# Reading the interface between a minibinder and GreA

The target is transcription elongation factor GreA, from bacterial candidate phyla.

Target sequence: MEKYFTKEGLEKLKAELNYLRKVKQKEIAQAINKAAAFGDLSENAAYHQAKEELAFLRGRLAELEKIIANAQVIEPHSSDHSVITLGSKIEIEQSGKKEKFQIVLPAEADLAAGKISSQSPLGKALLGKKAGEKIEIDAPKGKICWKIIKVS

Starting binder sequence: SRKEEILEALEEAMEEVAEKFAKDEKERRRIRRFARVLKRRIESGEDPEEVLERAVTLLQFGFGEEAAKILAKIEEQ

Modelled complex:
Amino acid sequence: MEKYFTKEGLEKLKAELNYLRKVKQKEIAQAINKAAAFGDLSENAAYHQAKEELAFLRGRLAELEKIIANAQVIEPHSSDHSVITLGSKIEIEQSGKKEKFQIVLPAEADLAAGKISSQSPLGKALLGKKAGEKIEIDAPKGKICWKIIKVS
Amino acid sequence: SRKEEILEALEEAMEEVAEKFAKDEKERRRIRRFARVLKRRIESGEDPEEVLERAVTLLQFGFGEEAAKILAKIEEQ
Repeated sequence: MEKYFTKEGLEKLKAELNYLRKVKQKEIAQAINKAAAFGDLSENAAYHQAKEELAFLRGRLAELEKIIANAQVIEPHSSDHSVITLGSKIEIEQSGKKEKFQIVLPAEADLAAGKISSQSPLGKALLGKKAGEKIEIDAPKGKICWKIIKVS
Repeated sequence: SRKEEILEALEEAMEEVAEKFAKDEKERRRIRRFARVLKRRIESGEDPEEVLERAVTLLQFGFGEEAAKILAKIEEQ
């Protein structure tokens, strides 16, 4: 579960939650009530579609509530020099092989530019870690241990 | 040629990654852009094996082991 967010990223999630609760849920409830007014619910496609939409909405609401309740806000490029946060530029190493990248918001992700989403497998494993620590990543040939050698 | 075979396999592999692992169309476009960058690097004369090795590592980082396996199969040849 994603734990670390920028203030802006968390506010976007809160806005989505608010929209789903106050606008979308009401719209679906109104669609159900309108469809139900015709009486024959067992064969009413609009009613059944609206009920399915409500079920998906409730699942998304529960997911968002859980994410937001567990979220921790961090500032980009924290003044704690060795702690990996959103925006950190990171160098990791495995058997002499070094990889450099920057942890960014999901919307900014770009593998070609070395920008790794905070919500990616690597991003999740690295957030909150420090230089000198090791992480373990599942790879095609088995688990690979990467050492964090620099955070800036 | 070996280079042309690698480029064709790369295109096929990256399209499969885009289809199976992208969560939305924006992410599919980014994976395809990444594929184009890799192809250009190989066409410009960079060592295909080095380009692929790093690409596998980046896919592993961004999308996980199963996505990386699709591209890693090219290196087994």

All structures and binding changes here are computational predictions, with nothing measured.

## Helix 2 and the start of helix 4

If R30D is applied to the starting binder, binding is predicted to go up. Arg30, on helix 2, hydrogen-bonds to the target backbone at Pro106, Ala107 and Ala109. Asp30 trades those bonds for one to the backbone of target Leu111 and lies against target Asp110, while binder Gln60 gains a bond to the backbone of target Asp138. Two neighboring carboxylates ought to repel, so I infer that a short side chain well placed to accept a backbone hydrogen bond is worth that cost. This mutant becomes the running best.

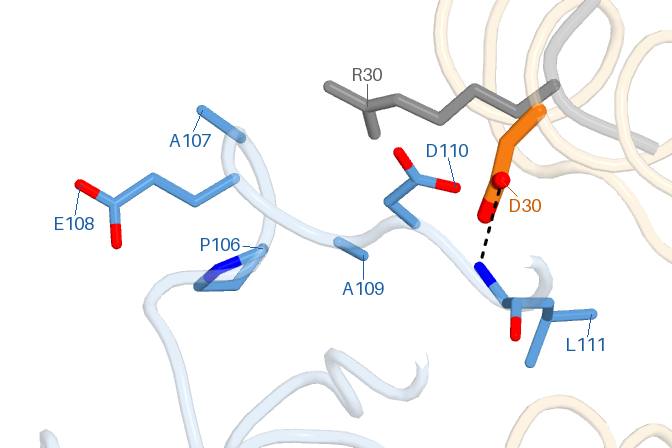
R30D beside target residues Pro106 through Leu111, with the old side chain gray, the new one orange and the target blue. Each close-up shows one of several predicted models, with close polar atoms joined by dashes; the text goes by what most predictions agree on, which may be fewer bonds.

For F34Q+G62D, the predicted binding outlook is strongly negative. Binder Phe34 covers target Leu111 and Ala112, whereas Gln34 hydrogen-bonds to the target backbone at Ala109 and Leu111. On helix 3, Gly62 only grazes the target, and Asp62 bonds to the backbone of target Leu122. These new bonds belong to a different binding pose. Losing an aromatic patch and adding a charge could both hurt, and neither edit is kept.

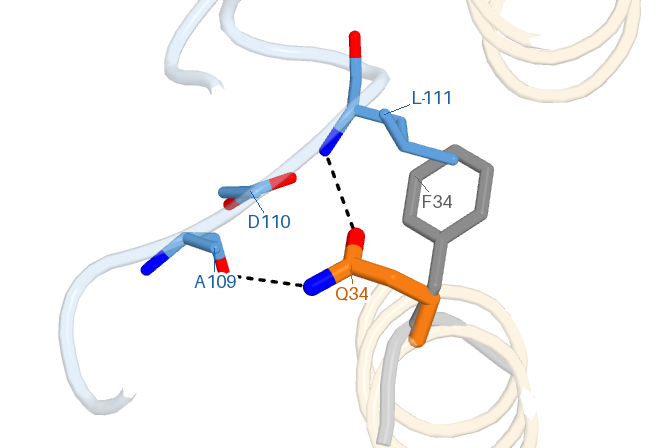
F34Q near target Ala109, Asp110 and Leu111, with the old binder superposed on the new pose.

The sequence containing E65P is predicted to bind the target more tightly. Glu65, at the start of helix 4, rests against target Asp138, Ala139 and Pro140, putting two negative charges close together. Pro65 still touches the first two and carries no charge. Proline also suits the first turn of a helix, so relief of repulsion and a stiffer backbone may both contribute. The gain comes even though binder Gln60 loses its new hydrogen bond and binder Ala72 leaves target Pro140. The running best is now R30D+E65P.

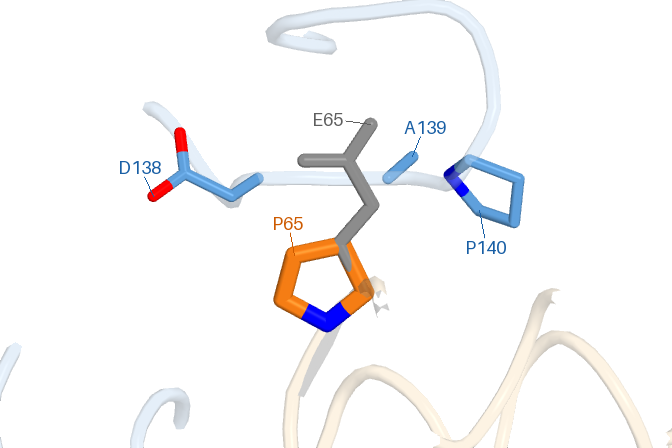
E65P beside target Asp138, Ala139 and Pro140, with the old binder superposed on the new pose.

## Helix 3, its pocket and the following loop

The takeaway for R33K+F61W is that modelled binding deteriorates. Lys33, on helix 2, keeps the salt bridge that Arg33 makes with target Asp110. Binder Phe61 sits in a largely hydrophobic pocket formed by target Ile92, Glu99, Leu122, Ile137 and Trp146, with a main-chain hydrogen bond to Leu122. Trp61 preserves most of this but exchanges target Ile137 for Phe101. I suspect the larger ring fits less well, though the pair cannot settle that. Both edits are dropped.

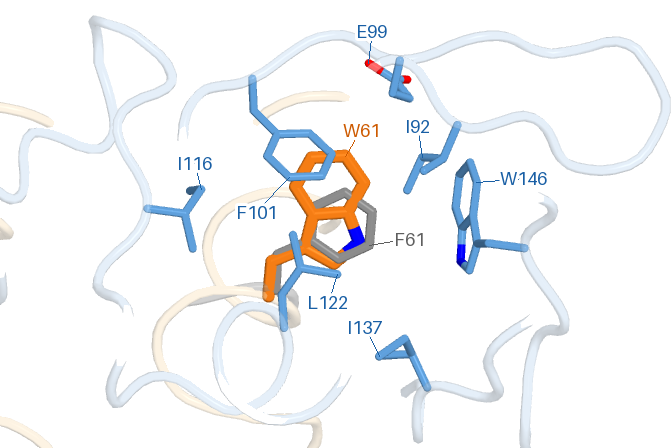
F61W among target Ile92, Glu99, Phe101, Leu122, Ile137 and Trp146.

Computed ranking of F61Y places it far below the running best. The only addition to binder Phe61 is a hydroxyl, yet the mutant cannot be placed reliably on the target, so there are no new contacts to read. Plausibly the pocket has neither room nor a partner for a polar group at the tip of the ring.

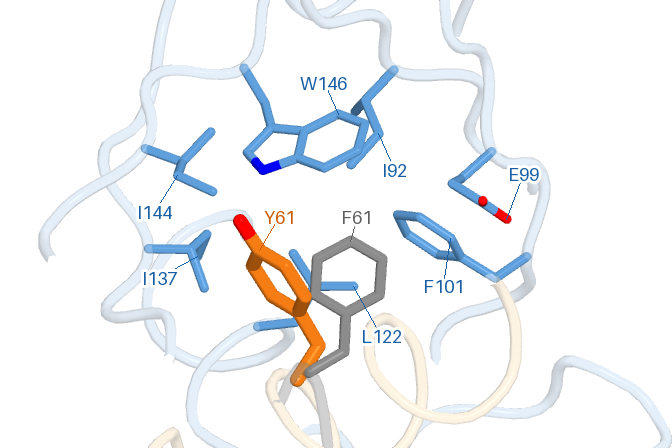
F61Y overlaid on the earlier pose, among target Ile92, Phe101, Leu122, Ile137 and Trp146.

With L59A, the binder's predicted affinity falls sharply. Leu59, on helix 3, makes only glancing contact with target Leu111, and the alanine mutant gives no trustworthy complex. So small a contact does not explain the loss. The leucine may instead help hold the binder's own helices in place.

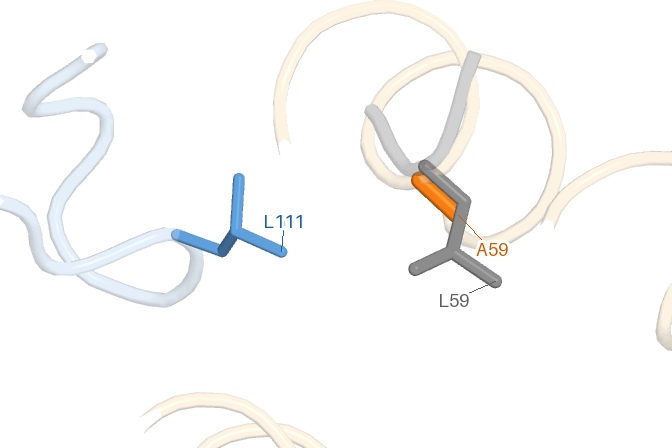
L59A overlaid on the earlier pose, near target Leu111.

If Q60M is applied, binding is expected to go down. Binder Gln60, next to the pocket residue, leans on target Ala139, and Met60 extends that contact to target Ile137 and Asp138. The broader packing looks attractive and leaves the decline unexplained. Gln60 stays.

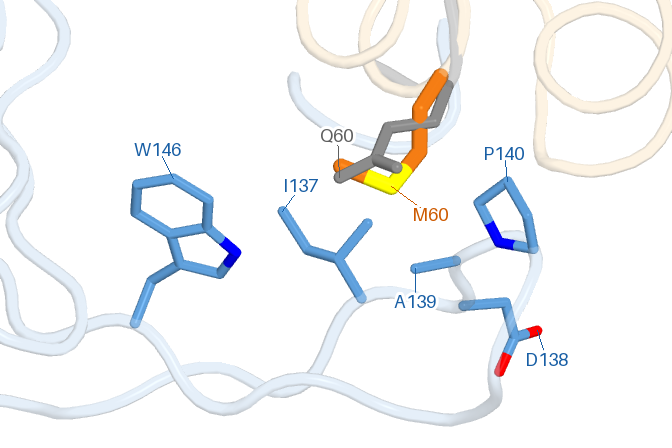
Q60M beside target Ile137, Asp138, Ala139, Pro140 and Trp146.

The computed outlook for R41F+F61L is very poor. Arg41, on helix 2, has no consistent partner on the target, while binder Phe61 fills the pocket. The mutant has no dependable bound arrangement. Leucine may underfill the pocket, and a phenylalanine at position 41 may bring trouble of its own, but the two effects cannot be separated here.

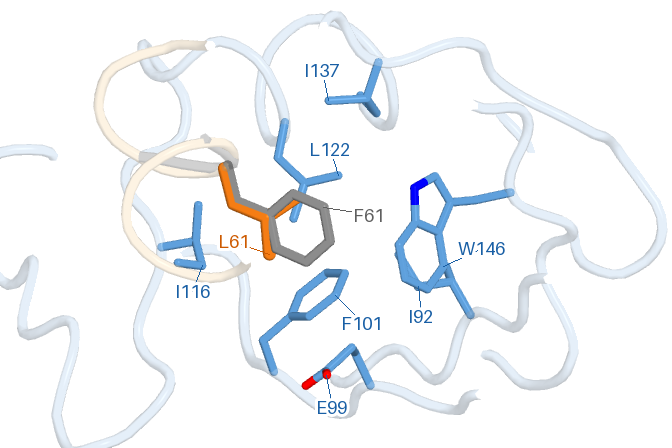
F61L overlaid on the earlier pose, among target Ile92, Phe101, Leu122, Ile137 and Trp146.

The sequence containing G64N is predicted to bind far more loosely. Gly64, in the loop between helices 3 and 4, brushes target Pro121, and Asn64 finds no lasting contact. The binder shifts: its Asp30 loses the bond to target Leu111, and its Phe61 leaves target Ile92. New hydrogen bonds from binder Lys26 to the target backbone at Ala107 and Ala109 do not compensate. My inference is that this turn needs glycine's small size or backbone freedom.

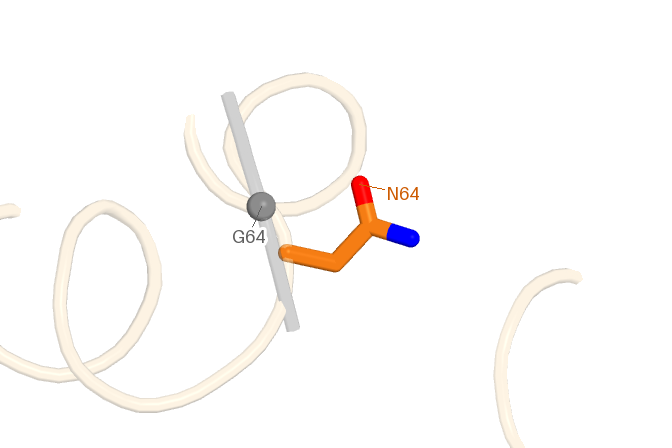
G64N with the old binder superposed on the new pose and no target residue near enough to draw.

For F61L+K69E, the takeaway is that predicted binding weakens. Binder Leu61 keeps target Leu122 and Trp146 and picks up Phe101 and Ile116, but loses Ile92, Glu99 and Ile137. Its backbone now bonds to target Ser120 in place of Leu122. On helix 4, Glu69 touches target Pro140 just as Lys69 does. The rearranged pocket is the visible suspect, although the charge reversal could also matter. The running best remains R30D+E65P.

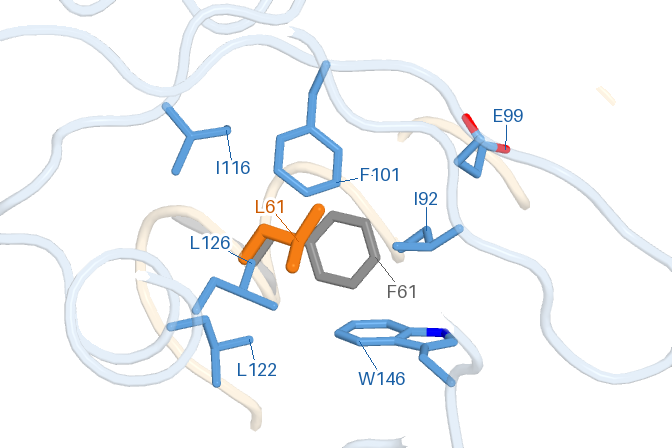
F61L among target Ile92, Glu99, Phe101, Ile116, Leu122 and Trp146.

## Acidic side chains on helices 3 and 2

Modelling E53D against the target places it about level with the running best. Glu53, on helix 3, forms a salt bridge with target Lys97. Asp53 keeps the charge but is one methylene shorter and makes no stable contact. The bridge seems to be worth little, as is common for ion pairs exposed to water. The edit is not carried forward.

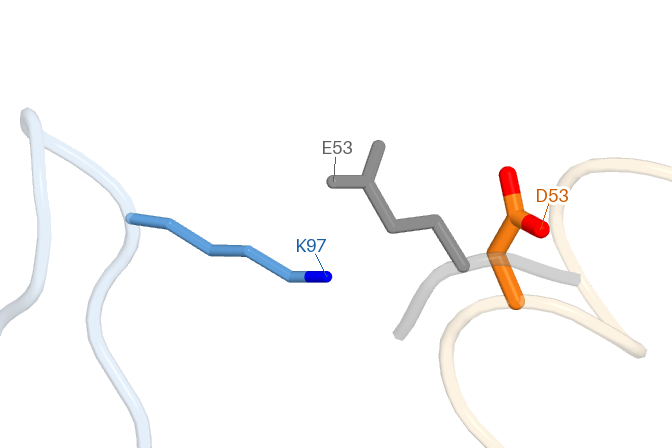
E53D and target Lys97.

With E53Q, predicted affinity stays about where it was. Binder Gln53 has the reach of glutamate without the charge, and it too lets go of target Lys97. Breaking the bridge in two different ways with little effect is good reason to think it dispensable. The running best keeps Glu53.

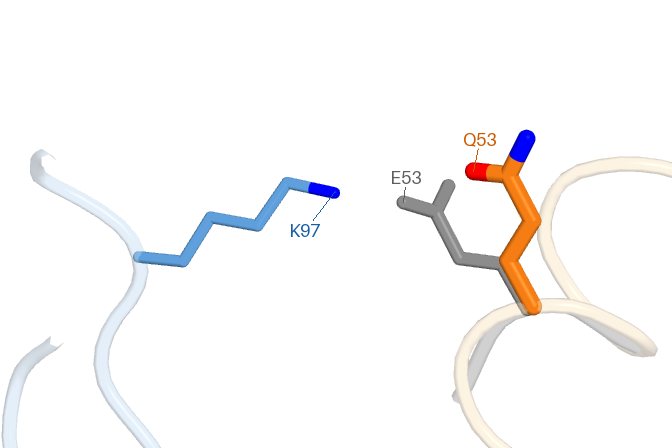
E53Q and target Lys97.

If D30F is applied, binding is predicted to drop steeply. Phenylalanine removes the like-charge pairing of binder Asp30 with target Asp110, but its ring cannot replace the hydrogen bond to the backbone of target Leu111. No convincing complex emerges. Taken with the arginine, this suggests that the site prefers a compact polar group and handles hydrophobic bulk badly.

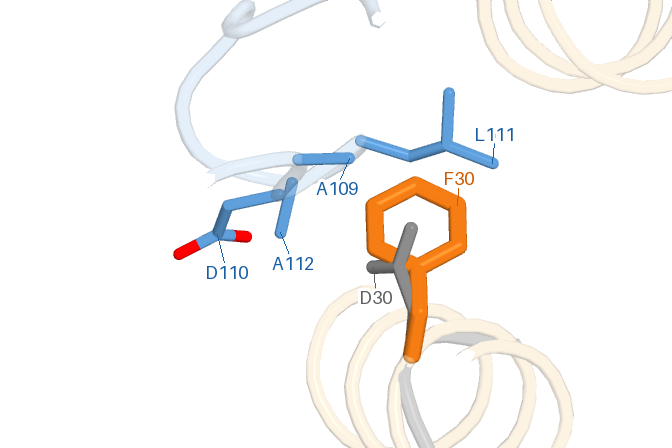
D30F overlaid on the earlier pose, beside target Ala109 through Ala112.

## The end of helix 3 and the flanking helices

For G62D alone, the modelled outlook is negative. Binder Gly62 lies lightly against target Leu111, Ser120 and Pro121. Asp62 presses on Leu111, and the surrounding contacts suffer: binder Asp30 loses its hydrogen bond to that leucine, binder Phe63 loses its packing there, and binder Val37 leaves target Ala112. The carboxylate probably crowds a snug junction. The loss is milder than with F34Q+G62D, which hints that Phe34 matters, though that earlier mutant also lacks Pro65.

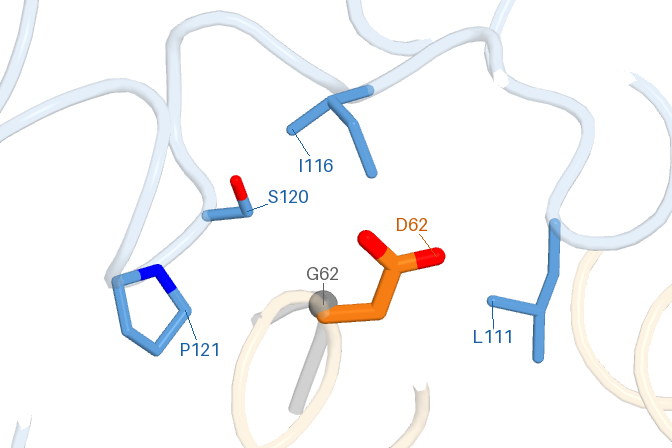
G62D beside target Leu111, Ile116, Ser120 and Pro121.

The sequence containing Q60F+G62Q is expected to bind more loosely. Binder Phe60 reaches beyond target Ala139 to Ile137, Ile144 and Trp146, while binder Gln62 touches target Leu111 and bonds to the backbone of target Ser117. Meanwhile, binder Thr57, Phe61 and Phe63 lose target Trp146, Ile137 and Leu111, respectively. Those are all residues the new side chains touch, so the added bulk appears to compete with existing packing. Neither edit is kept.

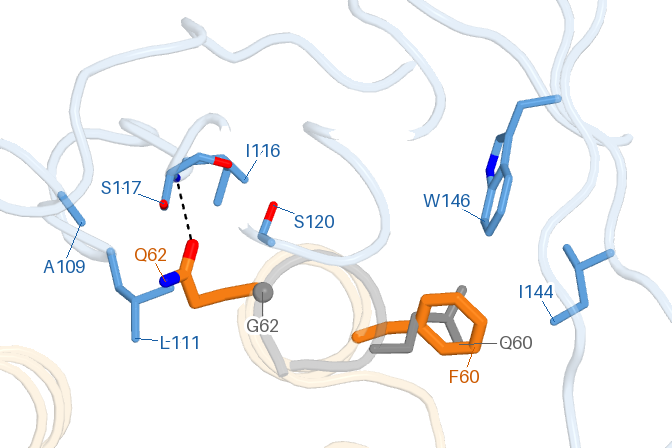
Q60F+G62Q with target Leu111, Ser117, Ser120, Ile144 and Trp146.

The takeaway for A68R is that computed binding deteriorates badly. Ala68, on helix 4, sets its methyl group against target Pro140, and with arginine the binder's placement becomes uncertain. A long, charged side chain is presumably hard to accommodate at this close nonpolar contact.

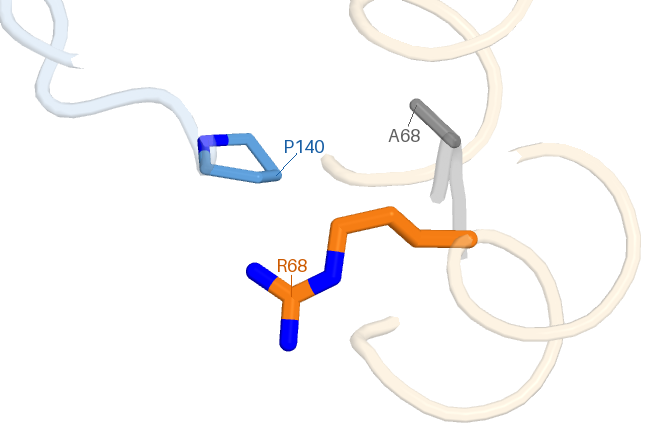
A68R and target Pro140.

The prediction for Q60R+F61L places it far below the running best. The edits alter both the contact of binder Gln60 with target Ala139 and the ring in the pocket, and they leave no reliable structure to inspect. Every mutant carrying Leu61 has fared worse, which casts suspicion on it, but each carries a second edit as well.

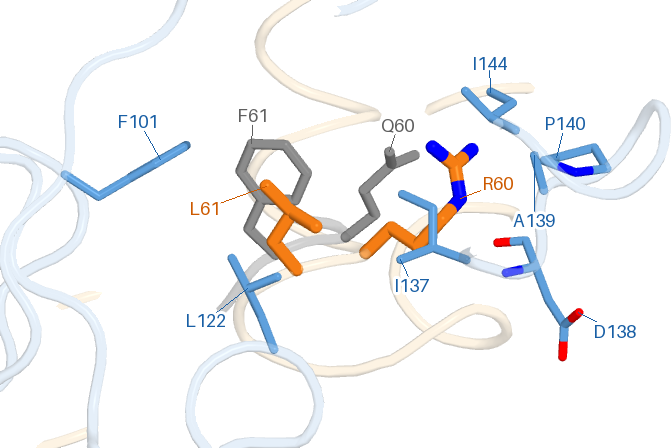
Q60R+F61L with target Phe101, Leu122, Ile137, Ala139 and Ile144.

With L58V+G62A, the binder's predicted affinity rises. Leu58, on helix 3, only skims target Leu111, whereas the shorter, branched Val58 packs against it. Binder Ala62 keeps the same light contact as glycine with target Leu111, Ser120 and Pro121. Valine may allow a closer fit, and alanine may steady the helix without crowding its neighbors, but neither edit is tested alone. Binder Lys26 also gains a bond to the backbone of target Ala109, though that bond appears in several poorer mutants too. Both edits join the running best.

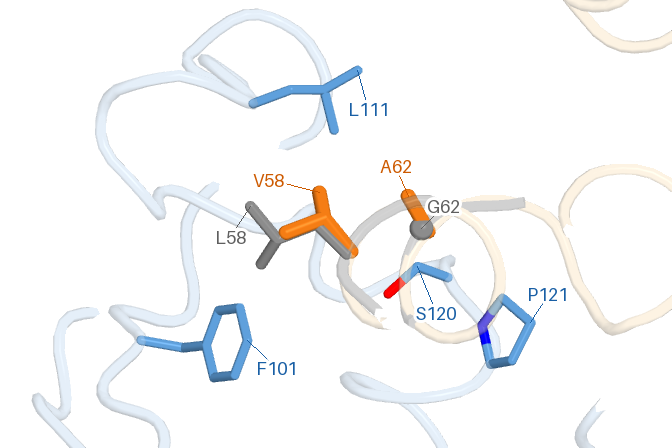
L58V+G62A with target Phe101, Leu111, Ser120 and Pro121.

If R41K is applied, binding is predicted to stay roughly flat. In the running best, Arg41 on helix 2 just reaches target Ala112, and Lys41 makes no persistent contact. Little change is a reasonable result for a charge-preserving swap at the margin of the interface, and the edit is not kept.

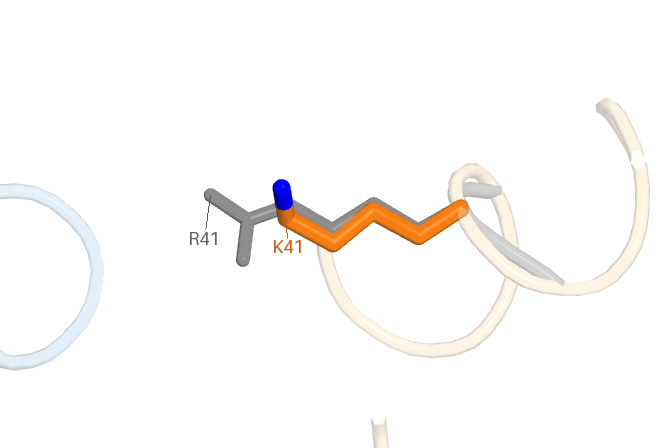
R41K with the old binder superposed on the new pose and no target residue near enough to draw.

## The interface as a whole

The best design overall is R30D+L58V+G62A+E65P. It is predicted to bind far better than the start, and its interface is modelled with confidence.

Final binder sequence: SRKEEILEALEEAMEEVAEKFAKDEKERRDIRRFARVLKRRIESGEDPEEVLERAVTVLQFAFGPEAAKILAKIEEQ

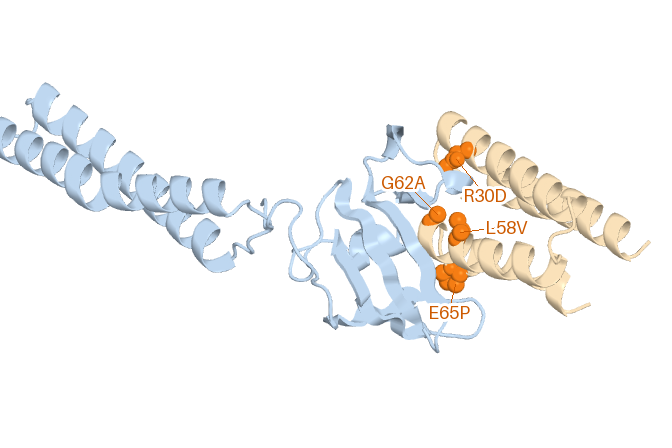
The final complex, with the target pale blue, the binder pale orange and the side chains that differ from the start as orange spheres.

The predictions favor a binder anchored by phenylalanine at position 61, seated among target Ile92, Phe101, Leu122, Ile137 and Trp146, with a main-chain hydrogen bond to Leu122. Tyrosine there is strongly disfavored, and tryptophan and leucine appear only in poorer double mutants. A second hydrophobic patch gathers binder Phe34, Val37, Val58 and Phe63 around target Leu111 and Ala112. Beside it, binder position 30 does best with a short hydrogen-bond acceptor, aspartate, even with target Asp110 nearby. Against target Asp138 through Pro140, the favored binder residues are glutamine at 60, proline in place of an acid at 65, and a small side chain at 68.

The predictions also favor keeping binder Leu59 and Gly64, and keeping position 62 small, although all three hardly touch the target. Binder positions 41 and 53 tolerate the conservative edits tried. What they count against is bulk or charge at binder positions 62 and 68, an aromatic ring at 30, and new contacts that come at the expense of the two hydrophobic patches.